# A helical minibinder against a sigma-70 factor from Adhaeribacter

The starting design was an 81-residue minibinder that laid its first and third helices against a largely helical surface of an RNA polymerase sigma-70 factor from Adhaeribacter. Nothing was measured in a laboratory: all structures and outcomes here were computed.

Target sequence: MAVNLKNFTDEQLLVFLKENNEFAFDEIYNRYWATLFSQAYKRLANKENTEELLQDLFTKLWINRHQITVTSSLGAYLAVSVKYLVLNQVAKEAVRTRFAVAQKQALVAHTNLTEETIISQELEGLVAQEVAKLAPKCKSVFVLSRFNQYSNKEIAQELNISEKTVENQITKAIKLLRTGLKESLTSVIILLSSLV

Starting binder sequence: SPAERILKAGVRKIYEIAVKYLDPSPGLAAELKDATDNLLNKIDDAMATPDADLKPDKLKLVRAALKYVHFVVEKVFDEPN

This is the structural model for those sequences.
């Protein structure tokens, strides 16, 4: 009969987890699933997406169990991990929604797309490619600002960060986009000019 | 011509991208708008010209487009100093 681990502290469970104990993993999962689900669901408002996020979290906990450093408490570690996974998921959904609306508008307009519309969409695609390369926190802030038209104050409230942090992340994103877009946008206009 | 219409759309979209995503200063945004409008007007003039192709007029348009690209690169995409 397996030992009942419900009475062990989180610190003790982490020791067992690092010794590859599957029952310690199961106990950690059972202790934290509902709390972390509630935390993530408040922002994602989608059961399936929230379940997927938590499955990914716990899968990574198991796979990386030997490399994890917990400096304060396991609960704090997991809550922070959920926070970052939620931020990444919100950024992905905002971008996906923007593209879905654009595609529906193109489909509704089904009459011949002009070459002008095609070049406009290609240039926006170059921007989307560079945005996709941004680090998760930077991407989330930039997408909310530019694609969802949130003010810095609204972004700070939404992501529970300071307005100064929002400003710094936007400045970082703009600098990276300038570098990444310079060659591609310039090349497109040079090419278009040569066709005249 | 089709090529001129596509160039016009590309120039307009470059302006929109710069303003929407890159937060140019008010002074730079005004310079960018003036440069963009000047090029768009030259493209419009070229499109209104009769089909008798005047090679010098097309060269002027290409030079204006290249000057615009240089301006955008230097002022909007390159870092200050």
């Amino acid at each position: 009969m397996a030992v009942n681990l419900k009475n062990f502290t989180d610190e003790q469970l982490l020791v067992f987890l690092k010794e590859n104990n599957e029952f310690a993993f199961d106990e950690i999962y059972n202790r934290y699933w509902a709390t972390l689900f509630s935390q993530a669901y408040k922002r994602l408002a989608n059961k399936e997406n929230t379940e997927e996020l938590l499955q990914d979290l716990f899968t990574k906990l198991w796979i990386n169990r030997h490399q994890i450093t917990v400096t304060s408490s396991l609960g704090a570690y997991l809550a922070v991990s959920v926070k970052y996974l939620v931020l990444n998921q919100v950024a992905k959904e905002a971008v996906r929604t923007r593209f879905a609306v654009a595609q529906k508008q193109a489909l509704v307009a089904h009459t011949n797309l002009t070459e002008e519309t095609i070049i406009s969409q290609e240039l926006e695609g170059l921007v989307a490619q560079e945005v996709a390369k941004l680090a998760p926190k930077c991407k989330s802030v930039f997408v909310l600002s530019r694609f969802n038209q949130y003010s810095n104050k609204e972004i700070a409230q939404e992501l529970n960060i300071s307005e100064k942090t929002v400003e710094n992340q936007i400045t970082k994103a703009i600098k990276l986009l300038r570098t990444g877009l310079k060659e591609s946008l310039t090349s497109v206009i040079i090419l278009l000019s040569s066709l005249v | 011509s089709p090529a001129e219409r596509i160039l016009k759309a590309g120039v307009r979209k470059i302006y929109e991208i710069a303003v929407k995503y890159l937060d140019p200063s008010p002074g730079l945004a005004a310079e960018l708008k003036d440069a963009t409008d000047n090029l768009l007007n030259k493209i419009d003039d070229a499109m209104a010209t009769p089909d008798a192709d005047l090679k010098p007029d097309k060269l002027k348009l290409v030079r204006a487009a290249l000057k615009y690209v240089h301006f955008v690169v230097e002022k909007v995409f390159d870092e200050p100093n």

Along binder helix 1, Ile6, Leu7, Ile14 and Ile17 covered a hydrophobic strip that included the target's Ile119, Leu123, Leu185, Ile189 and Leu192. The binder's Arg5 and Lys13 paired with glutamates beside it, and its Tyr21 and Leu22 sat at the end of the helix. From helix 3, Phe77 rested on the target's Arg178, Leu181, Lys182 and Leu185. Each trial mutated the binder and was compared with the current lead, the best design up to that point.

## The middle and end of helix 1

Trial 1 changed Tyr21 to Asp, and the modelled interface deteriorated sharply. The tyrosine had packed against the target's Val127, Phe142, Arg146 and Phe147 while hydrogen bonding to Glu124. Aspartate exchanged all of this for a salt bridge with the target's Arg98. A short, charged side chain probably could not replace a ring that both covered nonpolar surface and reached a polar partner.

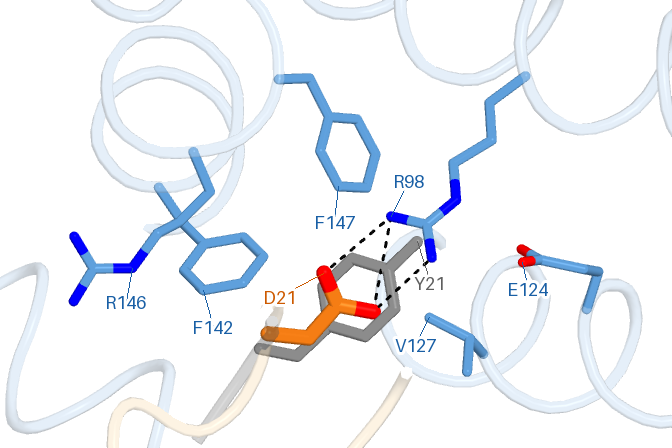
Tyr21 to Asp, with the old side chain gray, the new one orange, and target residues including Arg98, Glu124, Phe142 and Phe147 blue. These views use one predicted model apiece and draw its polar contacts as dashes; the description keeps to bonds found in a majority of the models.

Trial 2 combined Lys13 to Tyr with Leu22 to Asp and scored below the starting design. The binder adopted a different pose. Tyr13 found no steady partner, whereas the lysine had bonded to the target's Ser120 and Glu124. Asp22 left the leucine's place on the target's Ile174 and Arg178 for salt bridges with Lys83 and Lys182. Either loss could have unsettled the original arrangement.

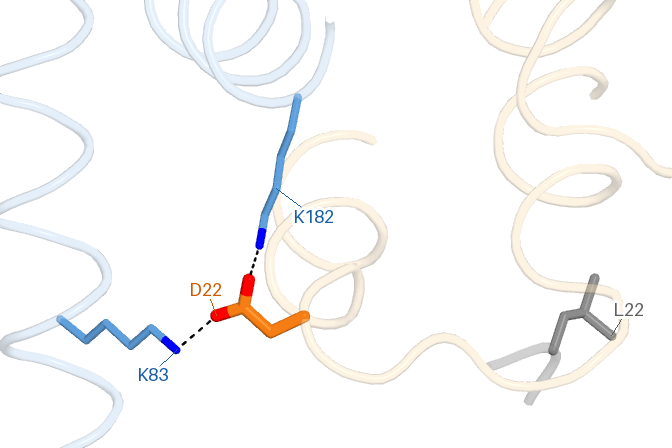
Leu22 to Asp near the target's Lys83 and Lys182, with the old binder laid onto the new pose.

In trial 3, Lys13 to Arg was predicted to be damaging. Arginine kept the salt bridge with the target's Glu124 and still lay against Ser120 and Leu123, but lost the hydrogen bond to Ser120 and the packing on Glu124. The charge was unchanged, so the broader tip may have fitted this pose less closely.

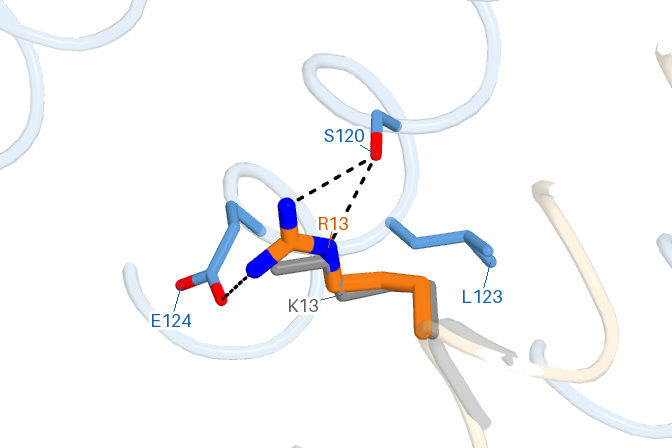
Lys13 to Arg beside the target's Ser120, Leu123 and Glu124.

Trial 4 made two mutations, Gly10 to Trp in helix 1 and Ala65 to Leu in helix 3, which together were expected to hurt. Tryptophan packed on the target's Ile119, Leu123, Val188 and Leu192, where glycine had hardly made contact, and Leu65 only grazed Val196. The pose shifted, however, and the binder's Ala3 and Glu4 lost their contacts at the target's C-terminus. The added bulk may have displaced the helix.

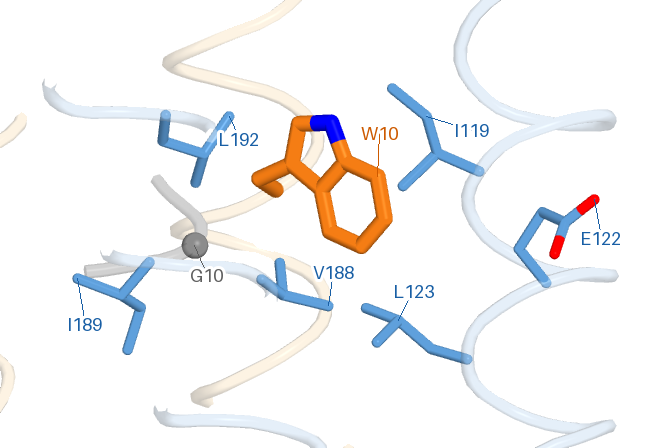
Gly10 to Trp among target residues including Ile119, Leu123, Val188 and Leu192.

## Helix 3 and the rim of the site

Trial 5 paired Val62 to Ile in helix 3 with Glu79 to Pro in the tail, and the pair was predicted to be tolerated. Val62 had only brushed the target's Ser193, while Ile62 was modelled against Gln55. Pro79 lay on the target's Arg178, where the glutamate had held no steady contact. The new contacts brought no clear gain, and the starting design remained the current lead.

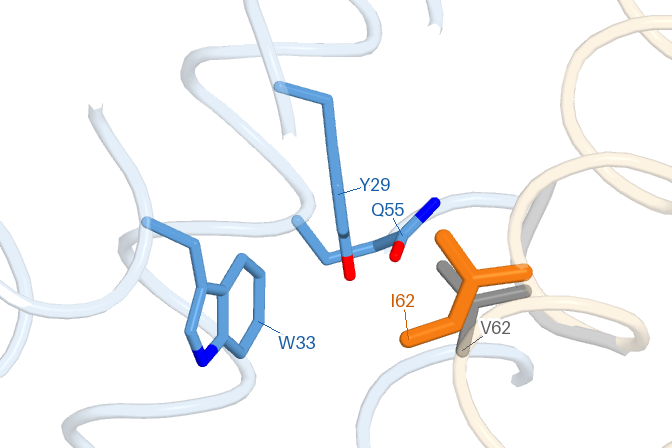
Val62 to Ile near the target's Tyr29, Trp33 and Gln55, with the old binder laid onto the new pose.

With Lys20 to Ile in helix 1 and Glu74 to Met in helix 3, trial 6 scored far above the starting design. Residue 20 kept its backbone hydrogen bond to the target's Arg146, and Met74 lightly touched Lys182 and Thr186, where the glutamate had no steady partner.

The larger changes came elsewhere, as the pose shifted. The binder's Ile6 moved from the target's Leu192 to Leu195, its Leu22 gained Leu177, and its Asp23 made a backbone hydrogen bond to Arg178. Removing charge from the rim may have allowed a better seating, although this trial could not divide the credit. Both mutations were carried forward as the current lead.

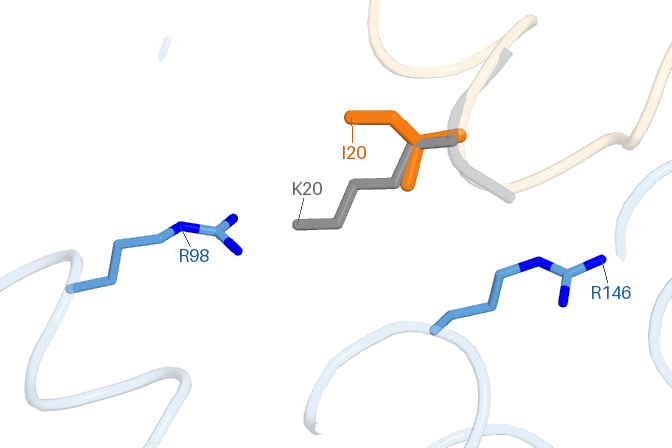
Lys20 to Ile near the target's Arg98 and Arg146.

## The two ends of the interface

Trial 7 changed Ala3 to Leu and Leu7 to Asn, near the start of helix 1, and the modelled interface deteriorated. Leu3 did not keep the alanine's contact with the target's Leu195. Asn7 left Leu192 and Val196, instead lying against Glu116 and Ile119 and hydrogen bonding to the target backbone at Glu115 and Glu116. These polar bonds were apparently poor compensation for the lost hydrophobic packing.

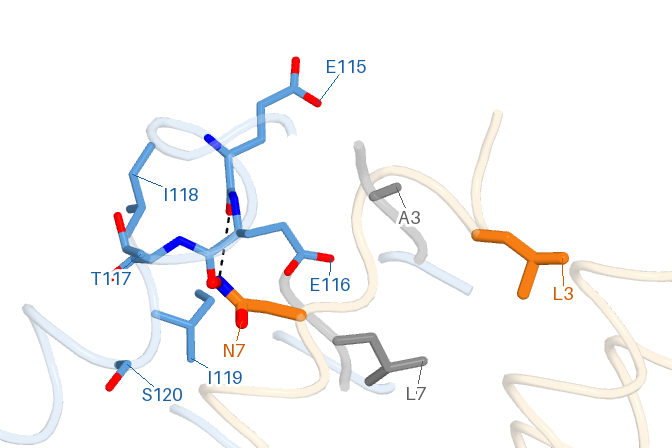
Leu7 to Asn and Ala3 to Leu near the target's Glu115, Glu116 and Ile119, with the old binder laid onto the new pose.

Leu22 to Phe and Asn81 to Arg, tested together in trial 8, scored below the current lead. The phenylalanine spread onto the target's Ile174 and Leu181 but lost the leucine's backbone hydrogen bond to Arg178. At the binder's C-terminus, Arg81 gave up the asparagine's hydrogen bonds to the target's Thr171 and Arg178 and came close to the like charge of Arg146. Repulsion and lost hydrogen bonds were both plausible causes, and neither mutation was tested alone.

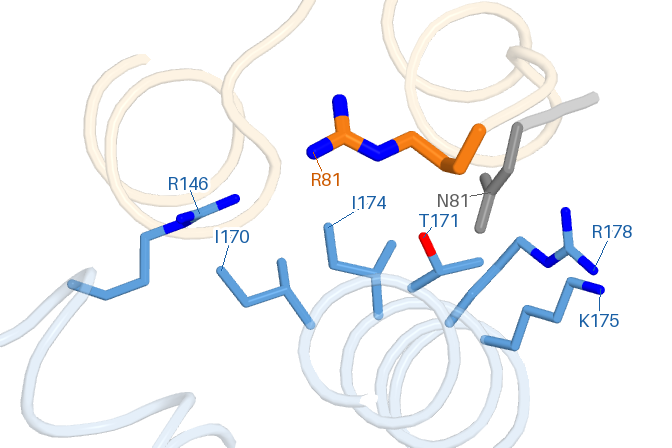
Asn81 to Arg among target residues including Arg146, Thr171, Ile174 and Arg178.

Trial 9, Ile6 to Leu, left the modelled interface about level. Leucine covered the same target residues, Glu115, Ile119 and Leu195, suggesting that the exact branching mattered little here. Polar contacts appeared elsewhere, including one from the binder's Lys13 to the target's Ser120, but without a clear benefit, and the mutation was not kept.

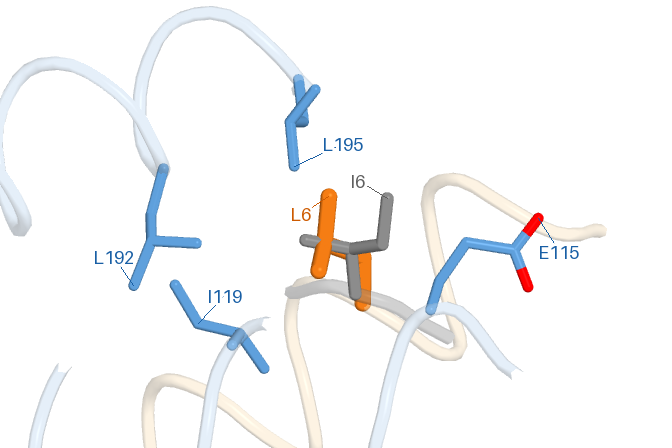
Ile6 to Leu beside the target's Glu115, Ile119, Leu192 and Leu195.

Trial 10 tested Leu7 to Asn alone, and it was predicted to be damaging. Asparagine again abandoned the target's Leu192 and Val196 for the backbone of Glu115 and Glu116, and the binder's Ala3 and Ile6 both lost Leu195. This mutation was therefore sufficient for a setback like that of trial 7, probably because the leucine held the start of helix 1 on the hydrophobic patch.

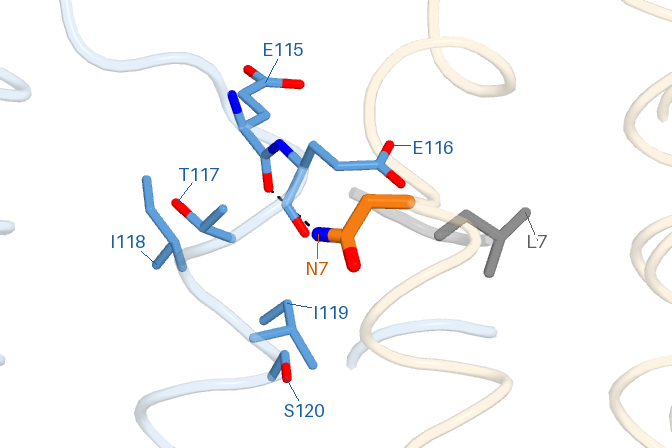
Leu7 to Asn near the target's Glu115, Glu116 and Ile119, with the old binder laid onto the new pose.

In trial 11, Leu22 to Lys and Leu59 to His were together expected to hurt severely. The complex could not be modelled with confidence, so no new contacts could be read. Leu22 had packed on the target's Leu177 and Arg178, and Leu59, in helix 3, on Val196. Making both sites more polar, with a positive charge beside Arg178, may have removed support from both ends at once.

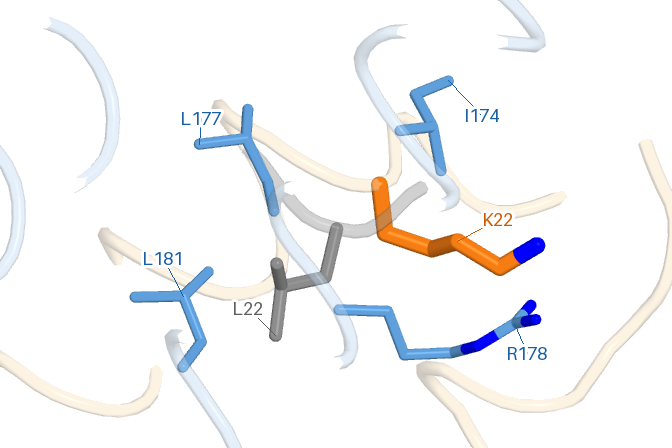
Leu22 to Lys with the target's Ile174, Leu177, Arg178 and Leu181.

## The hydrophobic strip and its margins

Trial 12 changed Phe77 to Leu, which was predicted to be advantageous. Leucine kept the packing on the target's Arg178, Lys182 and Leu185 but no longer reached Leu181, and the binder's Tyr21 regained its hydrogen bond to Glu124. The smaller side chain may have let the helices settle more comfortably. Leu77 joined Ile20 and Met74 in the current lead.

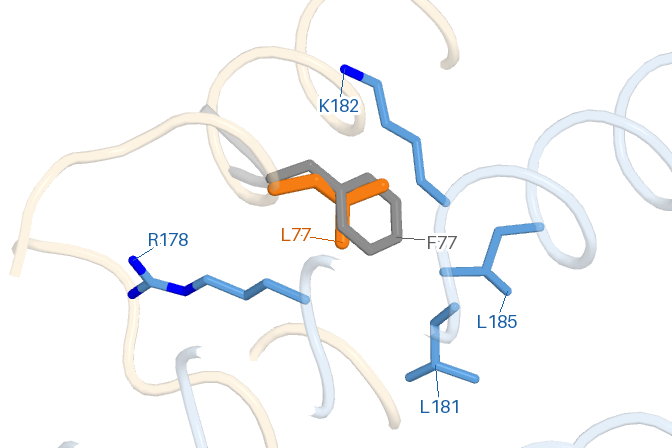
Phe77 to Leu against the target's Arg178, Leu181, Lys182 and Leu185.

Trial 13 returned Ile20 to Lys and scored about the same as the current lead. The backbone hydrogen bond to the target's Arg146, which needs no particular side chain, survived, although the lysine came near the positive Arg98. This pointed to Met74 as the likelier source of the gain in trial 6, with the caveat that Leu77 was now also present. Ile20 stayed.

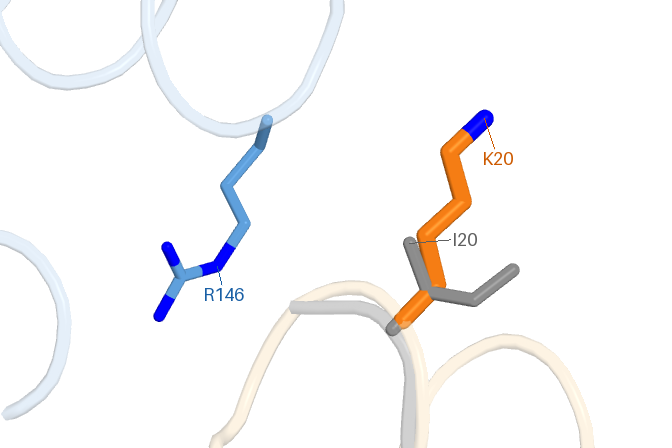
Ile20 to Lys beside the target's Arg146.

Pro56 to Ala, in helix 3, was predicted to be tolerated in trial 14. Neither residue made steady contact with the target, which fitted the lack of effect, and the proline was retained.

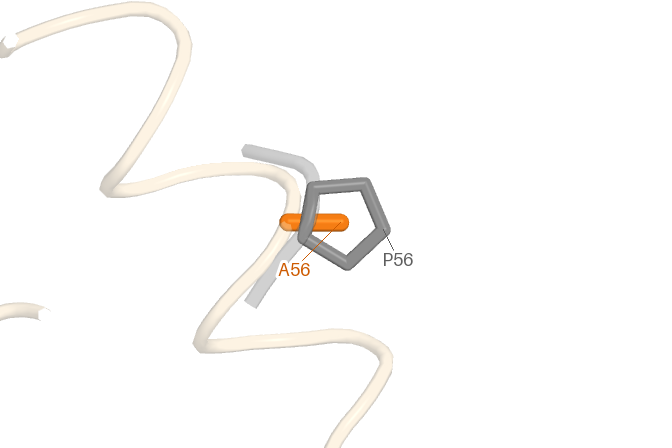
Pro56 to Ala, with no target residue close enough to be drawn.

The modelled interface deteriorated in trial 15, which changed Ile14 to Leu. Isoleucine had spanned the target's Leu123 and Ile189, while leucine kept Ile189 but traded Leu123 for Leu185. The two side chains are the same size, so shape was the likely cause: unlike position 6, this site appeared sensitive to branching.

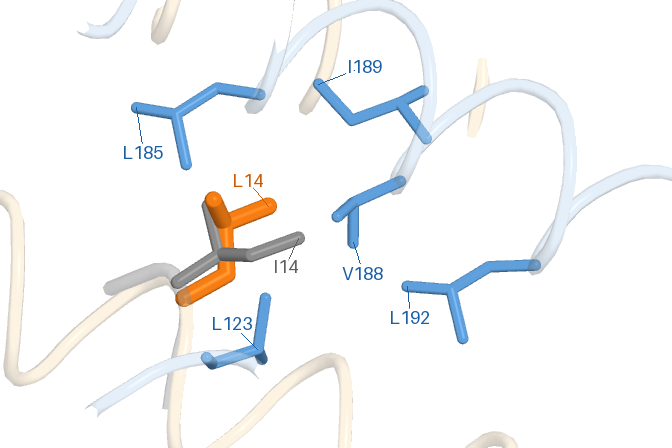
Ile14 to Leu among target residues including Leu123, Leu185 and Ile189.

Trial 16 tried Lys13 to Arg in the current lead, and it was expected neither to help nor to hurt. Arginine kept the salt bridge with the target's Glu124 and the packing on Ser120 and Leu123, though it approached Arg98. Here the lysine had no hydrogen bond to Ser120 to lose, which might explain the milder result than in trial 3. Lys13 was kept.

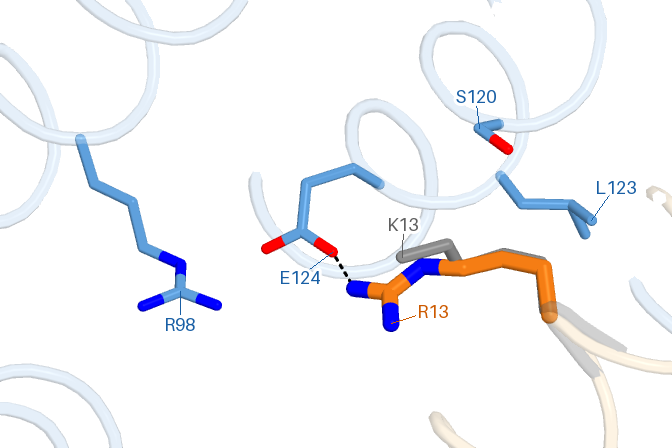
Lys13 to Arg with the target's Arg98, Ser120, Leu123 and Glu124.

Trial 17 combined Gly10 to Ala with Val69 to Phe and scored about level with the current lead. Ala10 packed on the target's Leu192, and Phe69 just reached Ile189 from helix 3. Meanwhile the binder's Ile6 lost the target's Ile119 and its Leu7 lost Val196, so small gains and losses may have cancelled. Neither mutation was adopted.

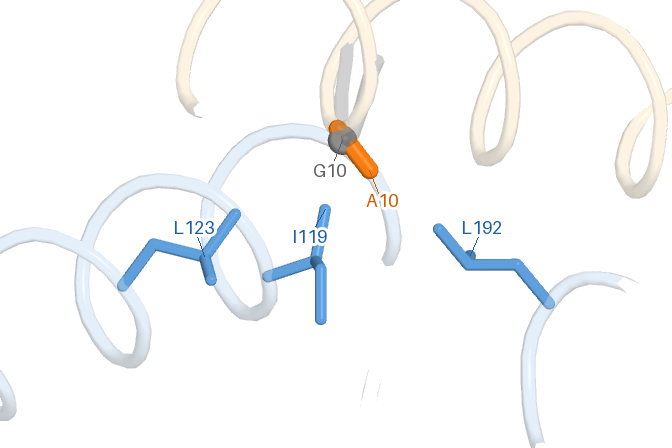
Gly10 to Ala near the target's Ile119, Leu123 and Leu192.

## The whole interface

The best design came from trial 12 and carried Lys20 to Ile, Glu74 to Met and Phe77 to Leu. It scored far above the start, with a confidently predicted interface in which Met74 packed on the target's Lys182.

Final binder sequence: SPAERILKAGVRKIYEIAVIYLDPSPGLAAELKDATDNLLNKIDDAMATPDADLKPDKLKLVRAALKYVHFVVMKVLDEPN

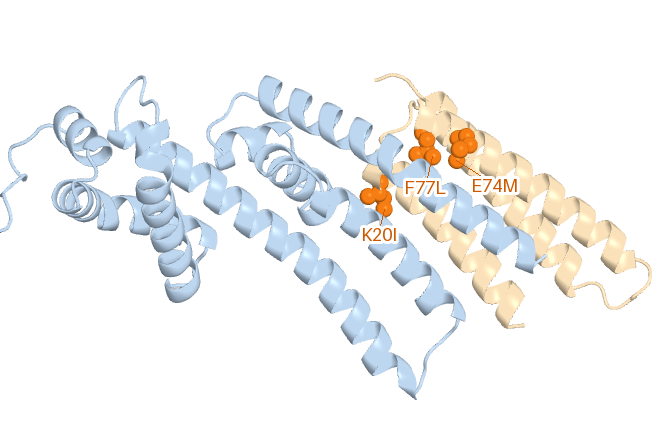
The final complex, with the target pale blue, the binder pale orange, and side chains that differ from the start as orange spheres.

The predictions favored a binder whose helix 1 covered the target's hydrophobic strip with well-fitted side chains. The clearest cases were Leu7 on the target's Leu192 and Val196, Ile14 across Leu123 and Ile189, and Tyr21 against Phe142 and Phe147 with a hydrogen bond to Glu124. Binder position 6 accepted isoleucine or leucine, and at position 13 lysine was the safer partner for the target's Glu124. On helix 3, leucine was preferred to phenylalanine at position 77, and methionine at 74 was probably useful. Positions 20 and 56 accepted the alternatives tried.

The predictions argued against aspartate at binder position 21 and asparagine at 7, even though both made new polar contacts. Evidence from paired mutations, which was less certain, supported keeping Leu22 and Leu59, keeping position 10 small, and avoiding a positive residue at 81 near the target's Arg146.